A nanobody against the iron-binding protein IscA

The nanobody covers a patch of IscA built around a short helix, flanked by strands and loops that offer both hydrophobic and charged side chains.

Target sequence: MAISMTEAAAQHVRRSLDGRGKGDGIRLGVRTTGCSGLAYVLEFVDEISEDDQVFESHGEKVIIDPKSLAYLDGTELDFVKEGLNEGFKFNNPNVRGECGCGESFNV

Starting nanobody: QVQLQESGGGLVQAGGSLRLSCAGSGRISDDYVLAWFRQAPGKEREFVSSILWGGGNAVYRDSVKGRFTIARDNAANAVYLQMNSLKPEDTAVYYCAALLLDDDEDYWGQGTQVTVSS

A model of the two together, with the target as the first chain:
Amino acid sequence: MAISMTEAAAQHVRRSLDGRGKGDGIRLGVRTTGCSGLAYVLEFVDEISEDDQVFESHGEKVIIDPKSLAYLDGTELDFVKEGLNEGFKFNNPNVRGECGCGESFNV
Amino acid sequence: QVQLQESGGGLVQAGGSLRLSCAGSGRISDDYVLAWFRQAPGKEREFVSSILWGGGNAVYRDSVKGRFTIARDNAANAVYLQMNSLKPEDTAVYYCAALLLDDDEDYWGQGTQVTVSS
Repeated sequence: MAISMTEAAAQHVRRSLDGRGKGDGIRLGVRTTGCSGLAYVLEFVDEISEDDQVFESHGEKVIIDPKSLAYLDGTELDFVKEGLNEGFKFNNPNVRGECGCGESFNV
Repeated sequence: QVQLQESGGGLVQAGGSLRLSCAGSGRISDDYVLAWFRQAPGKEREFVSSILWGGGNAVYRDSVKGRFTIARDNAANAVYLQMNSLKPEDTAVYYCAALLLDDDEDYWGQGTQVTVSS
């Protein structure tokens, strides 16, 4: 099973952690939404819990709660620029559909 | 409201197989994640495998991938763990769990001992 980051995402995570001055990596999670769909959650992690699953890509860690892992297996986290905007992108093979606005998904 | 009971543990020689069962009582909704965890003496509990009750890909810890298979049977209200090519390091108490996103109402079974001798 694999959760991974592109090199671009890993570099962005490293820069962000360096700017924070602390942290063990980035947590990728899933939460429910009011659209009866799912949304990604990203947060920098200061502590890794006993049940967390940790994956390394390009020297950086992605931390995942076991309950989120069923929705996220095979996801590649990327960091991209699209015009004047930049941000994380989620390449998730489990997605069956997305909200028209692209802010929530189904599996 | 969901109660989980594991069975199928036991003593087996290295290279052998066991099939664990987790019987649920009560309604298990489609958004539960059904998971197996294990804990060896003196170690932290670790994730083994999971599957969405409503359907989806199975997920495995890397050290068991290719050897263990999780399966669900919605009609029997049960989830299984087929464990092949067992190694001494697989020795642990195996726990079944039912987990929900955004909810603290996780349910755990009592555990079943798996012992793999060399």

Numbering runs sequentially along each chain, without an antibody scheme. All structures and binding outcomes here are computer predictions, not measurements.

The target helix runs from Pro66 to Tyr71. At the start, the binder's CDR1 and CDR2 loops meet target Ala70 and Tyr71, CDR3 gathers around target Lys67, and the framework reaches target Asp51 and Pro66. Each trial mutates the best design so far, called the parent.

Trial 1 makes Leu99Met, Asp102Pro and Asp106Tyr in CDR3. Leu99 packs on target Lys67, Asp106 forms a salt bridge with it, and Asp102 hydrogen-bonds to target Thr32. As a result of these mutations, much predicted affinity is lost, and no reliable pose emerges. Proline may contribute, since it cannot make aspartate's side-chain hydrogen bonds and constrains the loop.

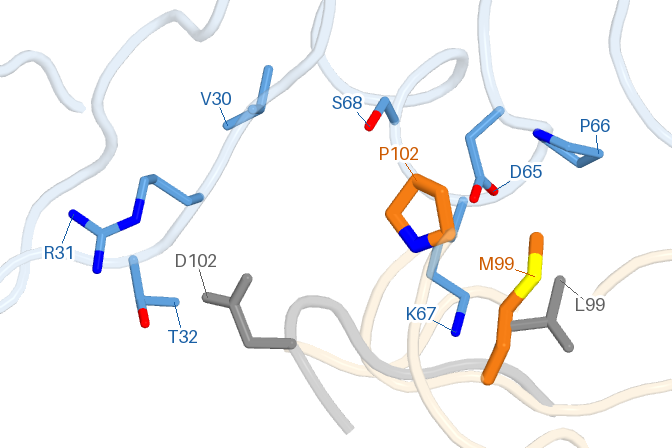
Asp102Pro and Leu99Met laid onto the parent's pose near target Thr32 and Lys67, with old side chains gray, new ones orange and target residues blue. The close-ups each come from a single predicted structure, whose polar contacts are dashed; some don't hold up in repeat predictions, and the text doesn't count them.

Trial 2 makes Ser50Pro, Leu99Ile and Leu101Val. Ser50 grazes target Ala70, Leu99 rests on target Lys67, and Leu101 nestles among target Val30, Lys67 and Tyr71. After these mutations, the binder is expected to show a large loss in affinity. Its placement is uncertain. Valine may be too short for that hollow, or proline may distort the start of CDR2.

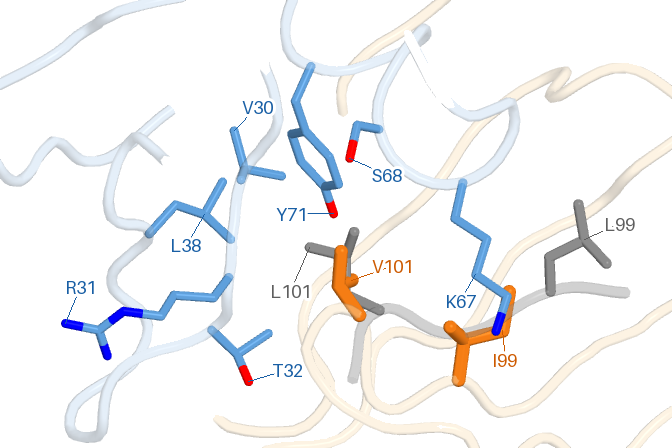
Leu101Val and Leu99Ile near target Val30, Lys67 and Tyr71.

Trial 3 makes Asp106Tyr alone, replacing a salt-bridge partner of target Lys67. Against the parent, this variant wins on predicted affinity by a wide margin and becomes the new parent. Tyr106 packs on target Asp51 and Pro66 and hydrogen-bonds to target Asp65. Removing a negative charge near those aspartates, while adding a ring to cover the proline, probably outweighs the lost bridge. Trial 1's loss therefore seems to involve its other mutations.

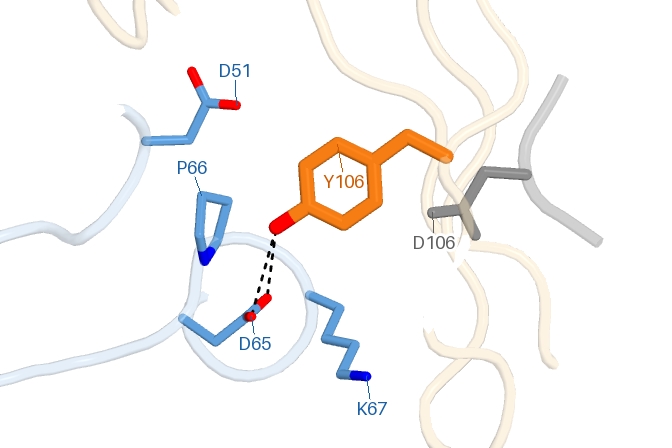
Asp106Tyr among target Asp51, Asp65, Pro66 and Lys67.

Trial 4 makes Leu100Phe, Asp103Asn and Tyr106Asn. Leu100 only brushes target Lys67, Asp103 has a backbone hydrogen bond to it, and Tyr106 covers target Pro66. This binder is predicted to bind far more weakly than the parent. No dependable pose results. Losing both the ring and a negative charge near the lysine could be responsible.

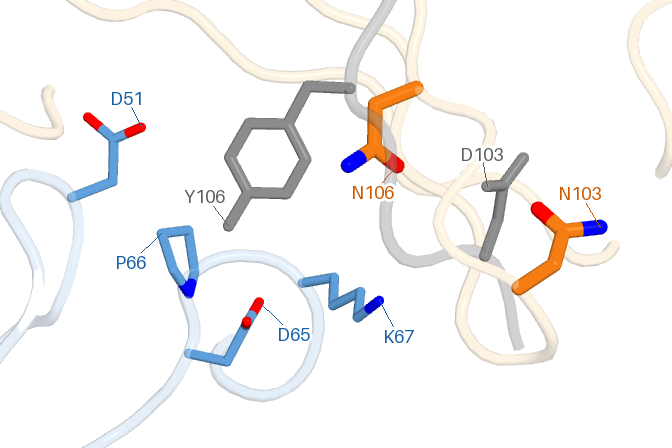
Tyr106Asn and Asp103Asn near target Asp65, Pro66 and Lys67.

Trial 5 makes Leu100Ser, Leu101Phe and Asp103Glu. Leu100 sits at the margin, Leu101 fills the hollow by target Val30 and Tyr71, and Asp103 bonds to target Lys67. The modelled interface is much less stable afterward, with no settled pose. A rigid ring may fit the hollow poorly, though the mutations cannot be separated.

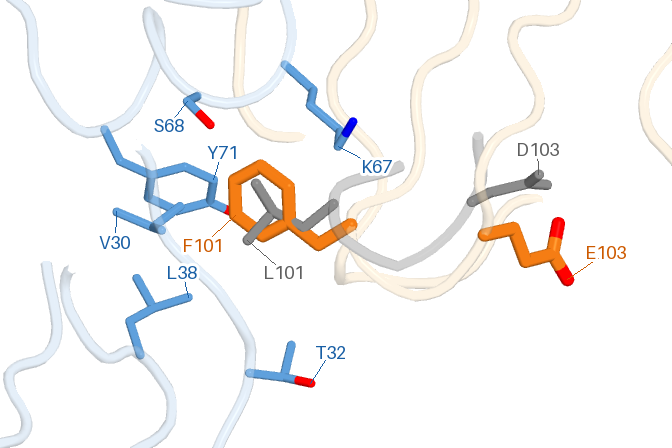
Leu101Phe and Asp103Glu near target Val30, Lys67 and Tyr71.

Trial 6 makes Asp31Trp, Leu100Gln and Leu101Phe. Asp31 in CDR1 skims target Tyr71 and Leu100 skims target Lys67, while Leu101 packs against both. Relative to the parent, predicted binding deteriorates sharply, and the binder cannot be placed reliably. Phe101 is shared with the previous trial, which strengthens the suspicion against it.

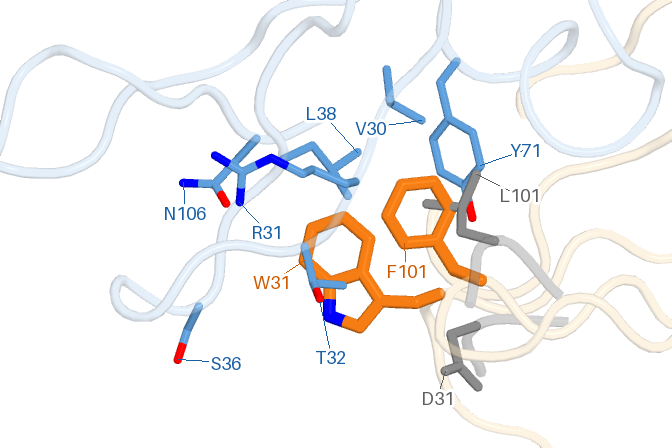
Leu101Phe and Asp31Trp near target Val30, Thr32 and Tyr71.

Trial 7 makes Leu100Gly, Asp104Glu and Tyr106Arg. Leu100 is marginal, Asp104 forms a salt bridge with target Lys67, and Tyr106 bonds to target Asp65. As a result of these mutations, predicted affinity is essentially neither gained nor lost, so the parent stays. Gly100 remains marginal, Glu104 finds no steady partner, and Arg106 puts a like charge near the lysine. Binder Asp103 takes over the salt bridge, perhaps compensating. Evidently the model can tolerate losing the ring at 106.

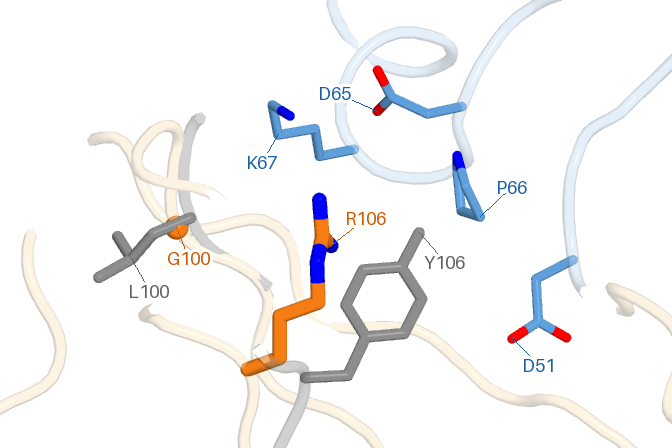
Tyr106Arg and Leu100Gly near target Asp65 and Lys67.

Trial 8 makes Ser50Trp, Leu99Gln and Leu101Gln. Ser50 lies just by target Ala70, Leu99 packs on target Pro66 and Lys67, and Leu101 occupies the hollow. After these mutations, expected affinity falls far below the parent's, and no trustworthy pose appears. Polar amides probably suit these hydrophobic contacts poorly, and tryptophan may crowd the helix.

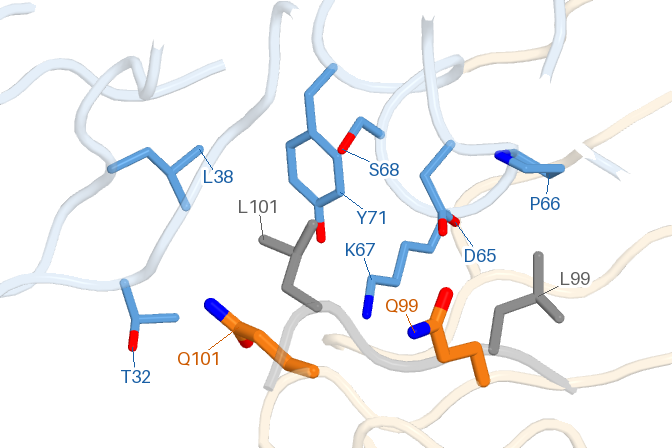
Leu101Gln and Leu99Gln laid onto the parent's pose near target Pro66, Lys67 and Tyr71.

Trial 9 makes Val33Asn, Leu101Ile and Tyr106Thr, replacing residues that pack on target Ala70, Tyr71 and Pro66, respectively. Against the parent, the variant loses heavily on predicted affinity. The binder adopts a different pose, with Asn33 and Ile101 against target Val41 and Leu42, and Thr106 hydrogen-bonded to target Arg31. Altering these helix contacts together may undermine the original fit.

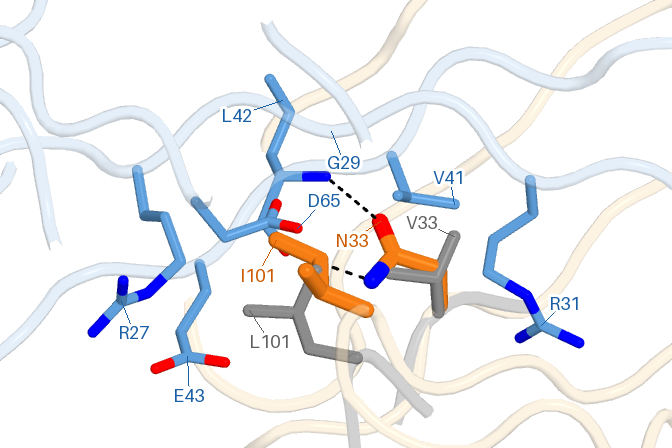
Leu101Ile and Val33Asn near target Arg27, Val41 and Leu42, with the parent laid onto the variant's pose.

Trial 10 makes Leu52Ile and Asn57Arg in CDR2, plus Leu99Met. Leu52 packs on target Tyr71, Asn57 lightly touches the region around target Asn94, and Leu99 lies on target Pro66 and Lys67. This binder is predicted to bind more strongly and becomes the parent. Ile52 covers target Ala70 as well as Tyr71, and Met99 keeps leucine's contacts. Arg57 packs on and hydrogen-bonds to target Asn94, despite the like charge of target Arg96 nearby. The broader CDR2 contact plausibly helps, but no single mutation can be credited.

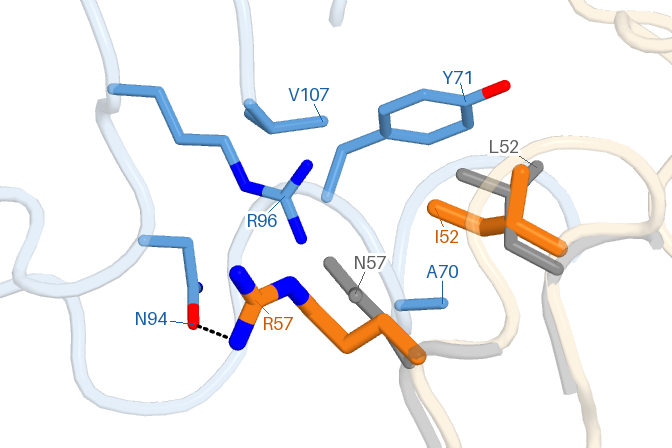
Asn57Arg and Leu52Ile near target Ala70, Tyr71, Asn94 and Arg96.

Trial 11 makes Ser29Asp, Val33Thr and Leu100Ser. Ser29 has no steady contact, Val33 packs on target Tyr71, and Leu100 grazes target Lys67. The modelled interface is more stable afterward, and this variant becomes the parent. The new residues' contacts are essentially unchanged and do not explain the gain. A small shift in CDR1 may contribute, since binder Asp31 now packs on target Thr32 and makes a backbone hydrogen bond to target Tyr71.

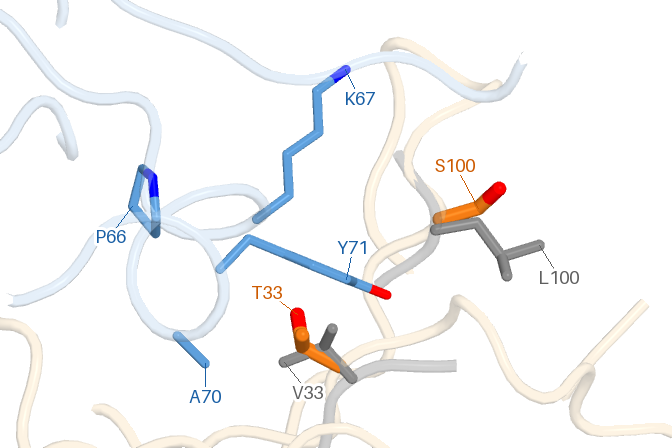
Val33Thr and Leu100Ser near target Lys67, Ala70 and Tyr71.

Trial 12 makes Arg57His, Ser100His and Leu101Tyr. Arg57 holds target Asn94, Ser100 is peripheral, and Leu101 packs on target Val30, Thr32, Lys67 and Tyr71. Relative to the parent, predicted binding deteriorates greatly. His100 stays peripheral and Tyr101 reaches target Leu38, but His57 trades target Asn94 for Ala70, and binder Asp31 loses its recent contacts. The shorter reach at 57 or the added bulk at 101 could be the cause.

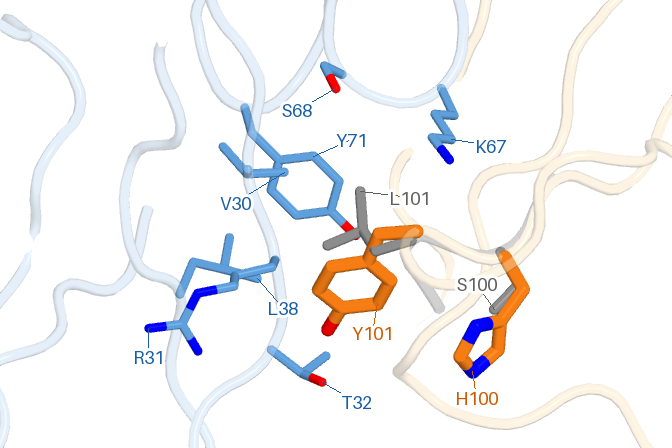
Leu101Tyr and Ser100His near target Val30, Leu38, Lys67 and Tyr71.

Trial 13 makes Ile52Tyr, Leu101Gln and Asp103Gln. Ile52 and Leu101 both pack on target Tyr71, and Asp103 bonds to target Lys67. As a result of these mutations, predicted affinity drops steeply, leaving no credible pose. Disturbed packing around the target tyrosine is a likely contributor.

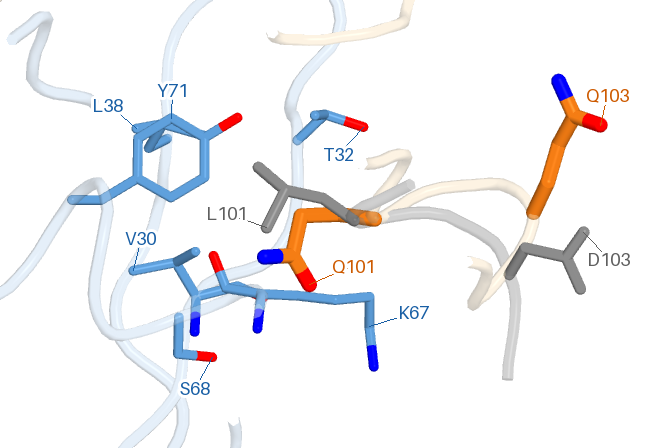
Leu101Gln and Asp103Gln near target Val30, Lys67 and Tyr71.

Trial 14 makes Ser50Met, Ile52Met and Arg57Ile. Ser50 brushes target Ala70, Ile52 packs on it, and Arg57 bonds to target Asn94. After these mutations, the binder shows a large computed loss in affinity, and its position is unresolved. Isoleucine cannot supply arginine's side-chain hydrogen bond, and the methionines may crowd the helix.

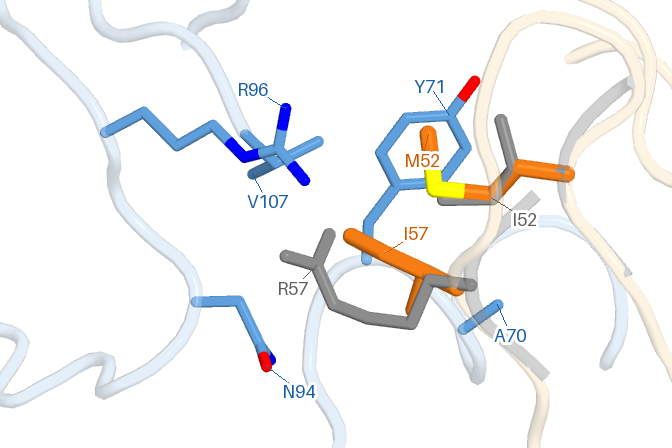
Arg57Ile and Ile52Met laid onto the parent's pose near target Ala70, Tyr71 and Asn94.

Trial 15 makes Asp30Tyr, Ile52Phe and Val59Tyr. Asp30 skims target Tyr71, Ile52 packs on it, and Val59 rests on target Leu69, Ala70 and Asp73. Against the parent, the variant loses by far on predicted affinity and has no convincing pose. The rings may be too bulky where compact side chains sit close to the helix.

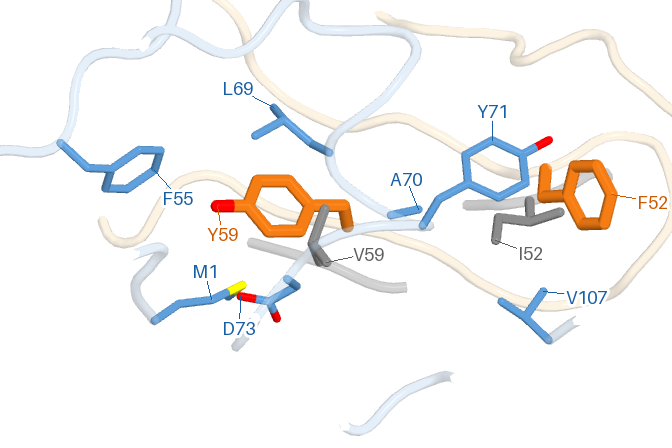
Val59Tyr and Ile52Phe near target Leu69, Ala70, Tyr71 and Asp73.

Trial 16 makes Ile52Met, Arg57Leu and Val59Ile. Ile52 and Val59 share target Ala70, while Arg57 reaches target Asn94. This binder is expected to bind far more weakly than the parent, with no firm pose. As in trial 14, Met52 accompanies a nonpolar residue at 57, so either could be responsible.

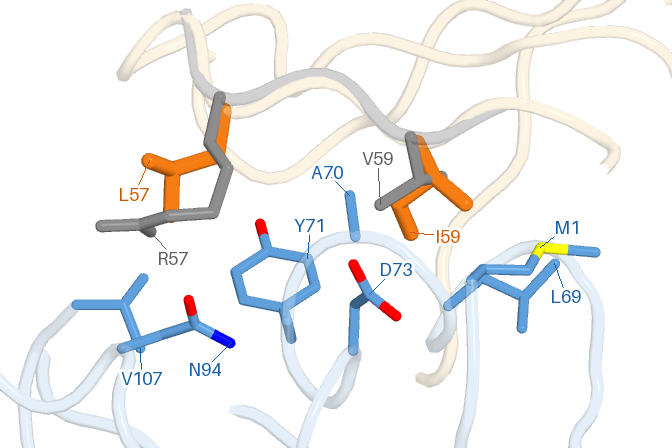
Arg57Leu and Val59Ile laid onto the parent's pose near target Leu69, Asp73 and Asn94.

The best design is the trial 11 variant, carrying Ser29Asp, Val33Thr, Leu52Ile, Asn57Arg, Leu99Met, Leu100Ser and Asp106Tyr. Its modelled interface is confident, and its predicted binding is far better than the start's.

Final sequence: QVQLQESGGGLVQAGGSLRLSCAGSGRIDDDYTLAWFRQAPGKEREFVSSIIWGGGRAVYRDSVKGRFTIARDNAANAVYLQMNSLKPEDTAVYYCAAMSLDDDEYYWGQGTQVTVSS

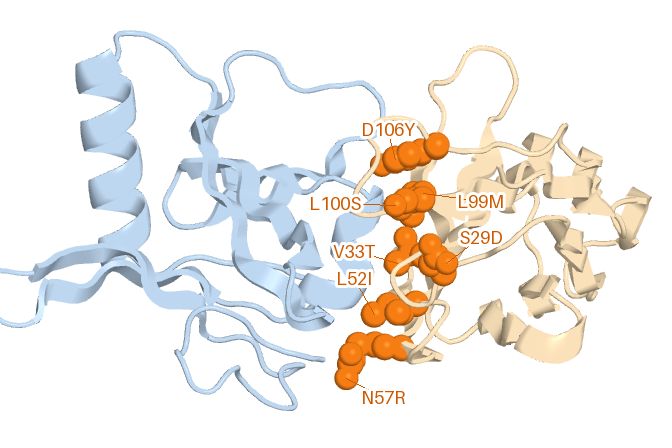
The final complex, with the target pale blue, the binder pale orange and side chains that differ from the start as orange spheres.

The predictions favor a binder that packs closely around IscA's short helix. Leucine at binder position 101 fills the hollow among target Val30, Thr32, Lys67 and Tyr71; every replacement tried accompanies a large predicted loss, though none is tested alone. Compact hydrophobic residues at binder 52 and 59 and methionine or leucine at 99 cover more of the helix, supported by framework Phe37 and Phe47. Tyrosine at binder 106, beside target Asp65, is the only individually established predicted gain.

Around this core, the predictions favor keeping binder aspartates at 102 to 104 for target Thr32 and Lys67, binder Arg45 for target Asp51, and a long hydrogen-bond donor at binder 57 for target Asn94. Binder position 100 tolerates small residues. Judging from combined mutations, the changes to avoid are proline at binder 50 or 102, bulky residues at 50, 52 or 59, nonpolar residues at 57, and polar or aromatic replacements at 101.